Client: The target is the bacterial large ribosomal subunit protein uL18: MADKNIEKNKRARRRRRRVRGSVFGTAECPRLTVAKSLKNIFAQIVDDEKMVTLTAAASNSQNVKSELKKGMTKTEVALKVGEIIAQIAKSSGVNRVVFDRNKHRYHGRIKAVADGARKGGLEF

My starting antibody Fv, with each chain numbered sequentially, is: VH: EVQLQQSGAELVRPGALVKLSCKASGFSITSVLIHWVKQRPEQGLEWIGWIDAKIRKTIYDPRFRGKASITADTSSNTAYLQLSSLTSEDAAVYYCATLIRRSGDLTDYWGQGTTLTVSA VL: DIQMTQSPSSLFASLGGKVTITCKASQDITNVLAWFQHKPGKGPRLLIHYATRLQPGIPSRFSGSGSGRDYSFSISNLEPEDIATYYCLQMFYLWTFGGGTKLEIK

Structure prediction before any mutation:
């Protein structure tokens, strides 16, 4: 029974990986994923094996807003979100991630989040 | 083996300055945050701040700004907590601590604690 | 910053009994919360992380639950070695300890 469930979970995990491309986060190296809207940008750190979000930061959340200044561009905000997600992640013991651009091109706000996360000390 | 070894007990006078150390072995202090925690029986555990030695950034709880200074020396793999203008309120046990993820699990590591006594 | 309100501040309980300790965060911390045991003369010890995940080697009579802002920690079948002060710690943004709960067993 335990072996059957382990194989079922392995097959499901492989299917999700194929749909998402090659990016898959583990507890040791979770997935940093980014989503954007017209006004906001969201970053999450996800353990795909346990199917849980470990932490998140968004441009409209209170802990991010307190770090923002008037007149910042959307790209400057994205850089700051990246820095903050890195600080939050490291506070809970996450030091390495795999970056998931979520099929977006690696430029603009997406690149800015990644740049900020590296500046904040995450390795990827 | 991962260890945090703290410096020995200190007896200091009010108004003085003290620097406590926390030497890491089994890992690089540039790979994690080092936290400092103050412990007094009636006030419990209080987070002082952390240092990220990789990017040379520190963050403090507001209650400790102006009181505490956290530094690190990467060549000796050692973090430091400096406390200034000591008063009886600063008498406490001070811990350094870190969290390390290995094999998917989160593990906490604490130094043995350093007792600080402030007396005239 | 994130505030943590831990209740109660002290407890008396009987051997073999059960106690429950609560922590409330000032904002949603998405289960990024830990429970620590602290005994005199020793450093703190992590019991539970991510609100519900029991550390290796910690007895199953310890448990954690909750989500959002509201979290609980329980010890069943109390034993003499459970005499300690217990703390929640939010790790979602920086660190904030709860005020602690001193557990004594009669």
């Amino acid at each position: 029974m335990a072996d059957k469930n382990i194989e079922k979970n392995k097959r499901a995990r492989r299917r999700r990986r194929r749909v998402r491309g090659s990016v898959f986060g583990t507890a040791e190296c979770p997935r940093l994923t980014v989503a954007k809207s017209l006004k906001n940008i969201f970053a999450q750190i996800v353990d795909d094996e346990k199917m849980v979000t470990l932490t998140a930061a968004a441009s409209n959340s209170q802990n991010v807003k307190s770090e923002l200044k008037k007149g910042m561009t959307k790209t400057e905000v994205a850089l700051k979100v990246g820095e903050i997600i890195a600080q939050i992640a490291k506070s809970s013991g996450v030091n390495r991630v795999v970056f998931d651009r979520n099929k977006h091109r690696y430029h603009g706000r997406i690149k800015a989040v990644a740049d900020g996360a590296r500046k904040g000390g995450l390795e990827f | 083996e991962v260890q945090l070894q703290q410096s020995g007990a200190e007896l200091v006078r009010p108004g003085a300055l003290v620097k406590l150390s926390c030497k890491a072995s089994g890992f690089s202090i540039t790979s994690v945050l080092i936290h400092w925690v103050k412990q007094r029986p009636e006030q419990g555990l209080e987070w002082i701040g952390w240092i990220d030695a990789k990017i040379r950034k520190t963050i403090y709880d507001p209650r400790f700004r102006g009181k505490a200074s956290i530094t690190a020396d990467t060549s000796s793999n050692t973090a430091y907590l400096q406390l200034s203008s000591l008063t009886s309120e600063d008498a406490a046990v001070y811990y350094c601590a870190t969290l390390i993820r290995r094999s998917g699990d989160l593990t906490d590591y604490w130094g043995q604690g350093t007792t600080l006594t402030v007396s005239a | 910053d994130i505030q943590m309100t831990q209740s109660p501040s002290s407890l008396f309980a009987s051997l073999g009994g059960k106690v429950t300790i609560t922590c409330k965060a000032s904002q949603d911390i998405t289960n990024v919360l830990a429970w620590f045991q602290h005994k005199p003369g020793k450093g703190p010890r992590l019991l539970i992380h991510y609100a519900t995940r029991l550390q290796p080697g910690i007895p199953s009579r310890f448990s954690g639950s909750g989500s959002g802002r509201d979290y609980s920690f329980s010890i069943s079948n109390l034993e003499p070695e459970d005499i300690a002060t217990y703390y929640c710690l939010q790790m979602f943004y920086l660190w904030t300890f709860g005020g602690g709960t001193k557990l004594e067993i009669k």

Consultant: Every structure and outcome here is a computed prediction, and none is measured.

Client: How does VH D52Y with VL Y50R change affinity for the target?

Consultant: It probably lowers it sharply. In the parent, D52 in CDR-H2 forms a salt bridge with target K90, while Y50 in CDR-L2 lies against target V52, T53 and L54 and hydrogen-bonds to the T53 backbone. The mutant cannot be placed reliably. Losing either the charge pair or the aromatic surface could be responsible.

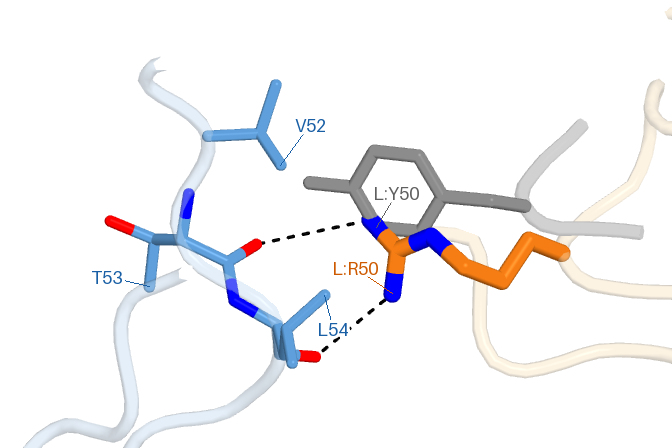
VL Y50R beside target V52, T53 and L54, with the old side chain gray, the new one orange and target residues blue. Throughout, dashed lines are the polar contacts of just the one model drawn; the text goes by what most predictions agree on, which may be fewer bonds.

Client: Tell me what VH L33K with VH L106F does to affinity.

Consultant: It is predicted to lower it greatly, with no dependable binding position. L33 in CDR-H1 rests against target K90, so a lysine there may be repelled. L106 in CDR-H3 only grazes target S92 and G93, and a ring may not fit.

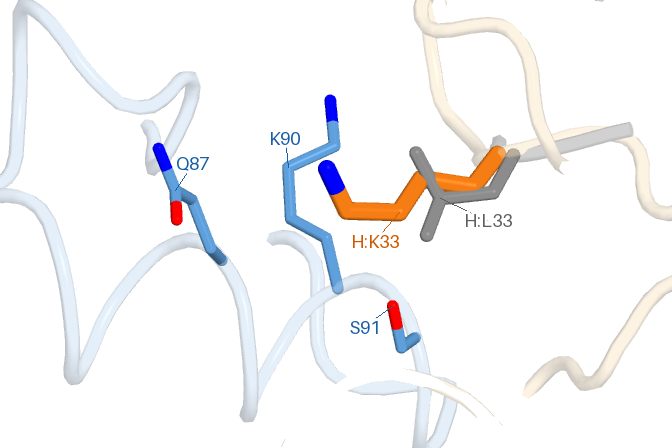
VH L33K near target Q87, K90 and S91.

Client: Does the mutant with VH G104Y and VL F92S bind less well than the parent?

Consultant: Yes, less well in the prediction. In CDR-H3, tyrosine leans on target A27 and K50, which glycine hardly reaches. In CDR-L3, serine gives up the ring's faint contacts with target T55 and A56, and neighbouring VL M91 leaves target S92. Lost loop flexibility or lost nonpolar surface may outweigh the new packing.

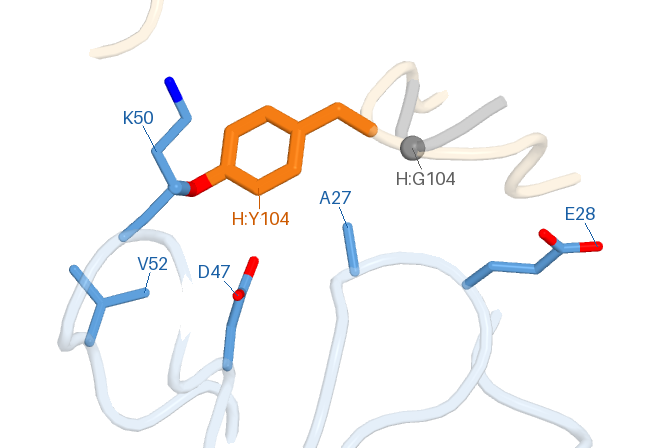
VH G104Y with target A27, E28, D47, K50 and V52.

Client: What's the verdict on VH D52N with VL M91H?

Consultant: Unfavourable, with weaker predicted binding. H91 in CDR-L3 keeps methionine's contact with target S92 and adds hydrogen bonds to it. Neutral N52, however, trades the salt bridge to target K90 for a hydrogen bond to the target's G120 backbone. The missing charge is a plausible cause, though the swaps come together.

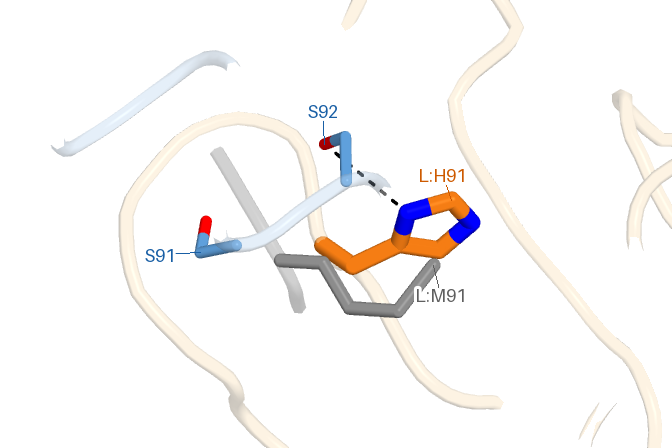
VL M91H next to target S91 and S92.

Client: How does VH R102K with VH S103Y change affinity?

Consultant: It probably leaves it about unchanged. Both sit in CDR-H3. R102 only brushes target E28, and lysine finds no lasting partner. Y103 loses serine's backbone hydrogen bond to E28, but VH G104 gains one to target K50, which may compensate.

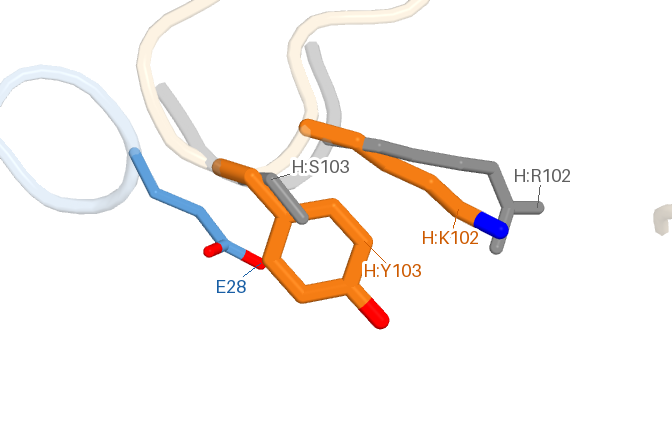
VH S103Y and R102K near target E28.

Client: Tell me what VH R101Y with VL R53F does to affinity.

Consultant: It raises predicted affinity, and this mutant becomes the parent. R101 in CDR-H3 hydrogen-bonds to the target's S92 backbone and touches G93 and V94. Tyrosine instead nestles among target P30, D47, L54 and V94, hydrogen-bonding to D47 and, backbone to backbone, to G93. A ring with a polar tip suits that mostly nonpolar patch. In CDR-L2, R53 puts a positive charge near target K50, whereas phenylalanine lies against K50 and V52 without repulsion. Either swap or both may supply the gain.

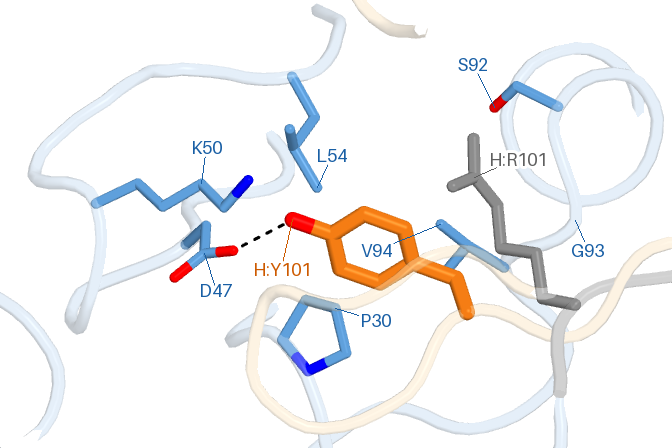
VH R101Y among target P30, D47, K50, L54, S92, G93 and V94.

Client: Does the mutant with VH S31D and VL F53R bind less well than this parent?

Consultant: Yes, it is expected to bind less well. D31 in CDR-H1 makes a backbone hydrogen bond to target N95, which serine only skims. Arginine keeps phenylalanine's contacts with target K50 and V52 but restores the positive charge, and VH G104 loses its bond to K50. That fits a preference for a neutral side chain at VL 53, although S31D could contribute.

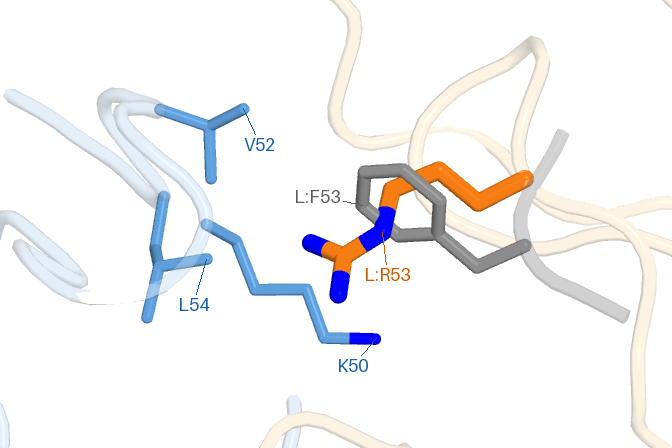
VL F53R beside target K50, V52 and L54.

Client: What's the verdict on VH S103H with VL F92R?

Consultant: Neutral. Predicted binding is about the same, so the parent stays. H103 still touches target E28, while its backbone hydrogen bond moves from E28 to A27. R92 exchanges the ring's contact with target I88 for a hydrogen bond to the A56 backbone. Gains and losses seem to balance.

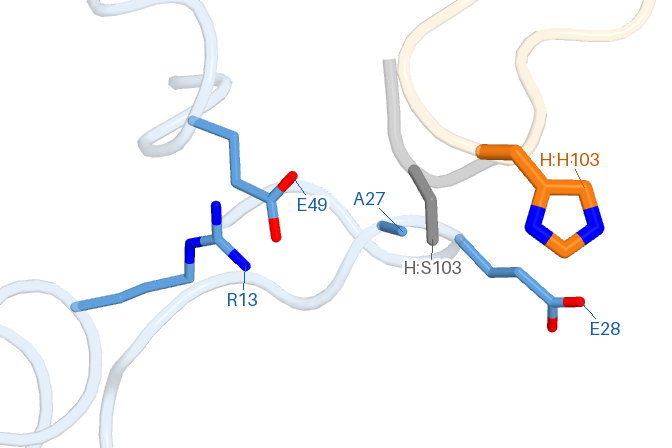
VH S103H with target R13, A27, E28 and E49.

Client: How does VH D52K with VL M91I change affinity?

Consultant: It probably lowers it severely, and no trustworthy complex emerges. Lysine replaces the acidic partner of target K90 with a like charge, which should repel it. Branched isoleucine may also disturb methionine's fit against target S92 and its backbone bond to target S91.

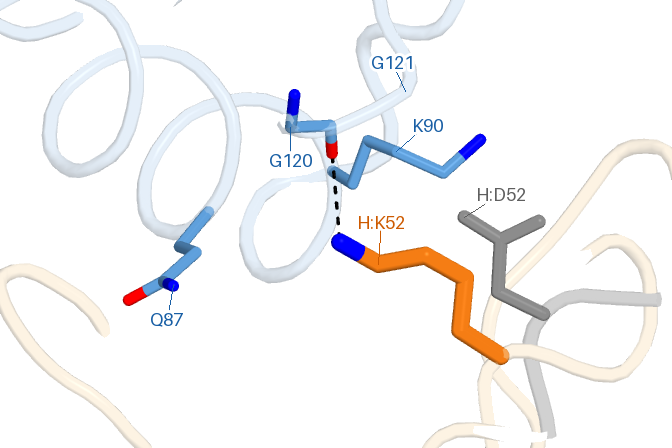
VH D52K near target Q87, K90, G120 and G121.

Client: Tell me what VH L33P with VH K57Q does to affinity.

Consultant: The prediction is that it raises it, so both swaps carry forward. Proline keeps leucine's contact with target K90. In CDR-H2, K57 scarcely reaches target Q87, whereas glutamine hydrogen-bonds to both Q87 and K90. VH W50 also settles against target Q87, K90 and S91. Removing a positive charge near K90 may help, and compact proline may make room for the tryptophan, but their shares can't be separated.

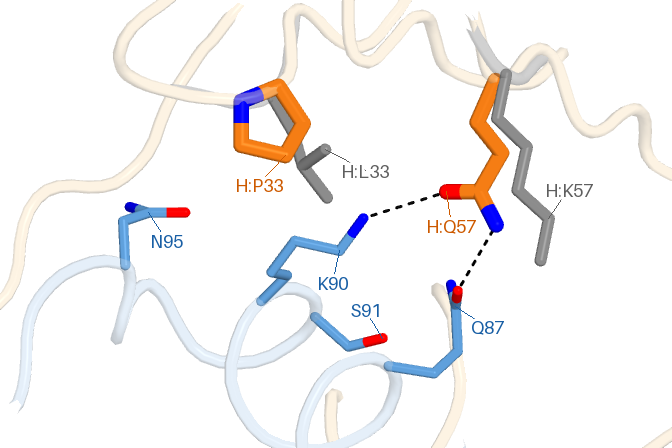
VH L33P and K57Q with target Q87, K90, S91 and N95.

Client: Does the mutant with VH L99F and VH G104R bind less well than the parent?

Consultant: Yes, the modelled binding is weaker. In CDR-H3, F99 stays peripheral and loses leucine's light touch on target S91 and S92. R104 keeps glycine's bond to target K50 and adds a salt bridge to E49, contact with A27 and a hydrogen bond to the T26 backbone. Yet VH Y101 and S103 lose their backbone bonds to target G93 and E28. As with tyrosine, a large residue at VH 104 may distort the loop, though L99F could too.

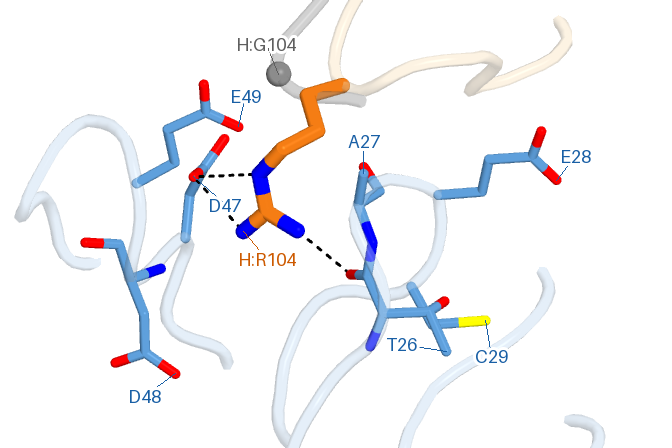
VH G104R beside target T26, A27, E28, C29, D47, D48 and E49.

Client: What's the verdict on VH I100V with VL Y93S?

Consultant: Neutral, with predicted binding essentially unchanged, and neither swap is kept. Both isoleucine and valine in CDR-H3 only graze target G93. In CDR-L3, serine loses tyrosine's contact with target Q87 and just brushes S91, so that ring looks dispensable.

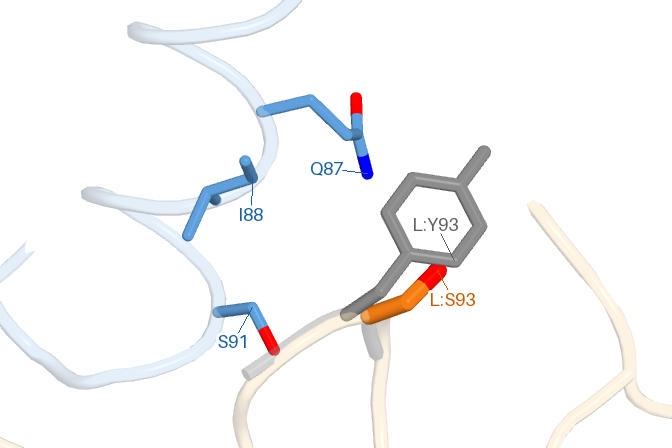
VL Y93S near target Q87, I88 and S91.

Client: How does VL V32L change affinity?

Consultant: It probably raises it, and this becomes the parent. Valine in CDR-L1 lightly touches target L54 and S92, and leucine extends to T55 and I88 as well. The longer nonpolar side chain may fill a gap, but these contacts are too faint to explain the gain fully.

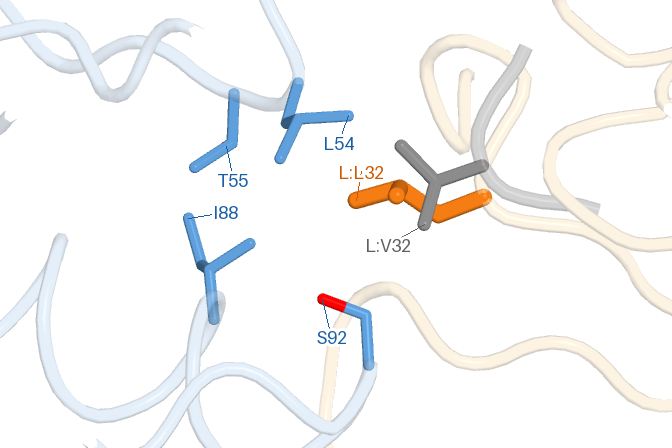
VL V32L with target L54, T55, I88 and S92.

Client: Tell me what VH V32T with VH D52Q does to affinity.

Consultant: It is expected to lower it. T32 in CDR-H1 turns valine's packing against target N95 into a hydrogen bond. Q52 hydrogen-bonds to target K90 and the G120 backbone, but the salt bridge is gone. VH Q57 also loses its bond to K90, and VH Y101 its bond to target D47. As with asparagine, neutral hydrogen bonds seem a poor substitute for aspartate's charge, though V32T may share the blame.

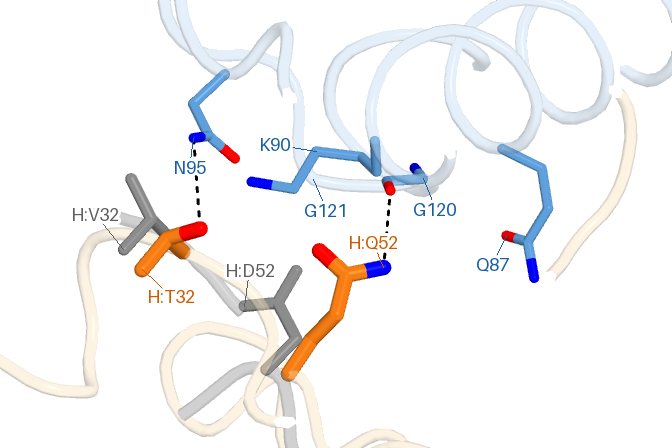
VH D52Q and V32T with target Q87, K90, N95, G120 and G121.

Client: Does the VH L106Y mutant bind less well than the parent?

Consultant: Yes, far less well by the prediction. Tyrosine presses on target S92, which leucine only skims. Meanwhile VH V32 leaves target N95, VH W50 leaves K90, and VH Q57 loses its hydrogen bond to Q87. The ring seems to shift the whole interface, which also fits the poor result for the mutant carrying L106F.

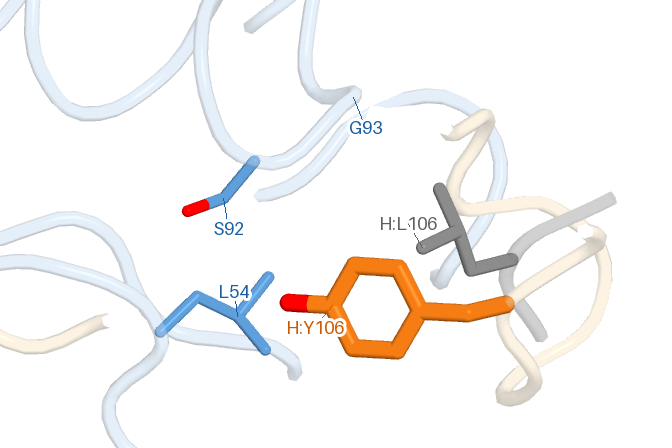
VH L106Y beside target L54, S92 and G93.

Client: Which design is best overall?

Consultant: The one carrying VH L33P, K57Q and R101Y with VL V32L and R53F. It is predicted to bind far better than the start, with a confidently modelled interface.

Its sequence is: VH: EVQLQQSGAELVRPGALVKLSCKASGFSITSVPIHWVKQRPEQGLEWIGWIDAKIRQTIYDPRFRGKASITADTSSNTAYLQLSSLTSEDAAVYYCATLIYRSGDLTDYWGQGTTLTVSA VL: DIQMTQSPSSLFASLGGKVTITCKASQDITNLLAWFQHKPGKGPRLLIHYATFLQPGIPSRFSGSGSGRDYSFSISNLEPEDIATYYCLQMFYLWTFGGGTKLEIK

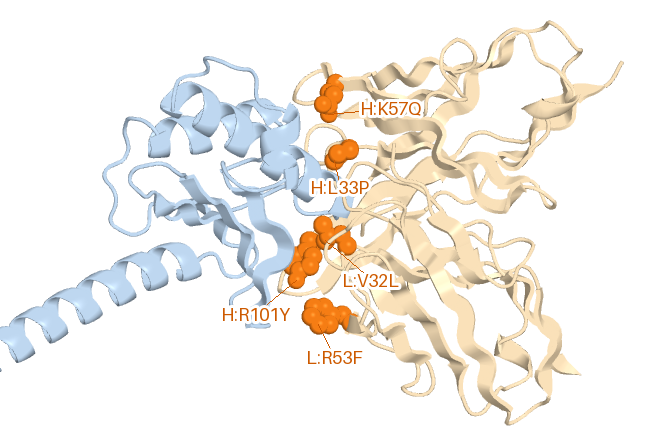
The whole final complex, with the target pale blue, the binder pale orange and side chains that differ from the start as orange spheres.

Client: What does this target want from a binder?

Consultant: Around the target's helical Q87, K90 and S91, the predictions favor aspartate at VH 52, a neutral hydrogen-bonding side chain at VH 57, and compact proline at VH 33 alongside VH W50. For target P30, D47, L54 and V94, they favor tyrosine at VH 101. Along target K50 to L54, they favor aromatics at VL 50 and 53, with leucine nearby at VL 32. VL L94 and W95 add hydrogen bonds to target S91, while VH 100, 102 and 103 and VL 93 appear tolerant.

The predictions argue against losing the acid at VH 52, placing positive charges at VH 33 or VL 53 near the target's lysines, and putting bulky residues at VH 104 or rings at VH 106. Most of this rests on paired swaps, and only VL V32L and VH L106Y stand alone. Extra local contacts seem to be of little use when they cost the established ones.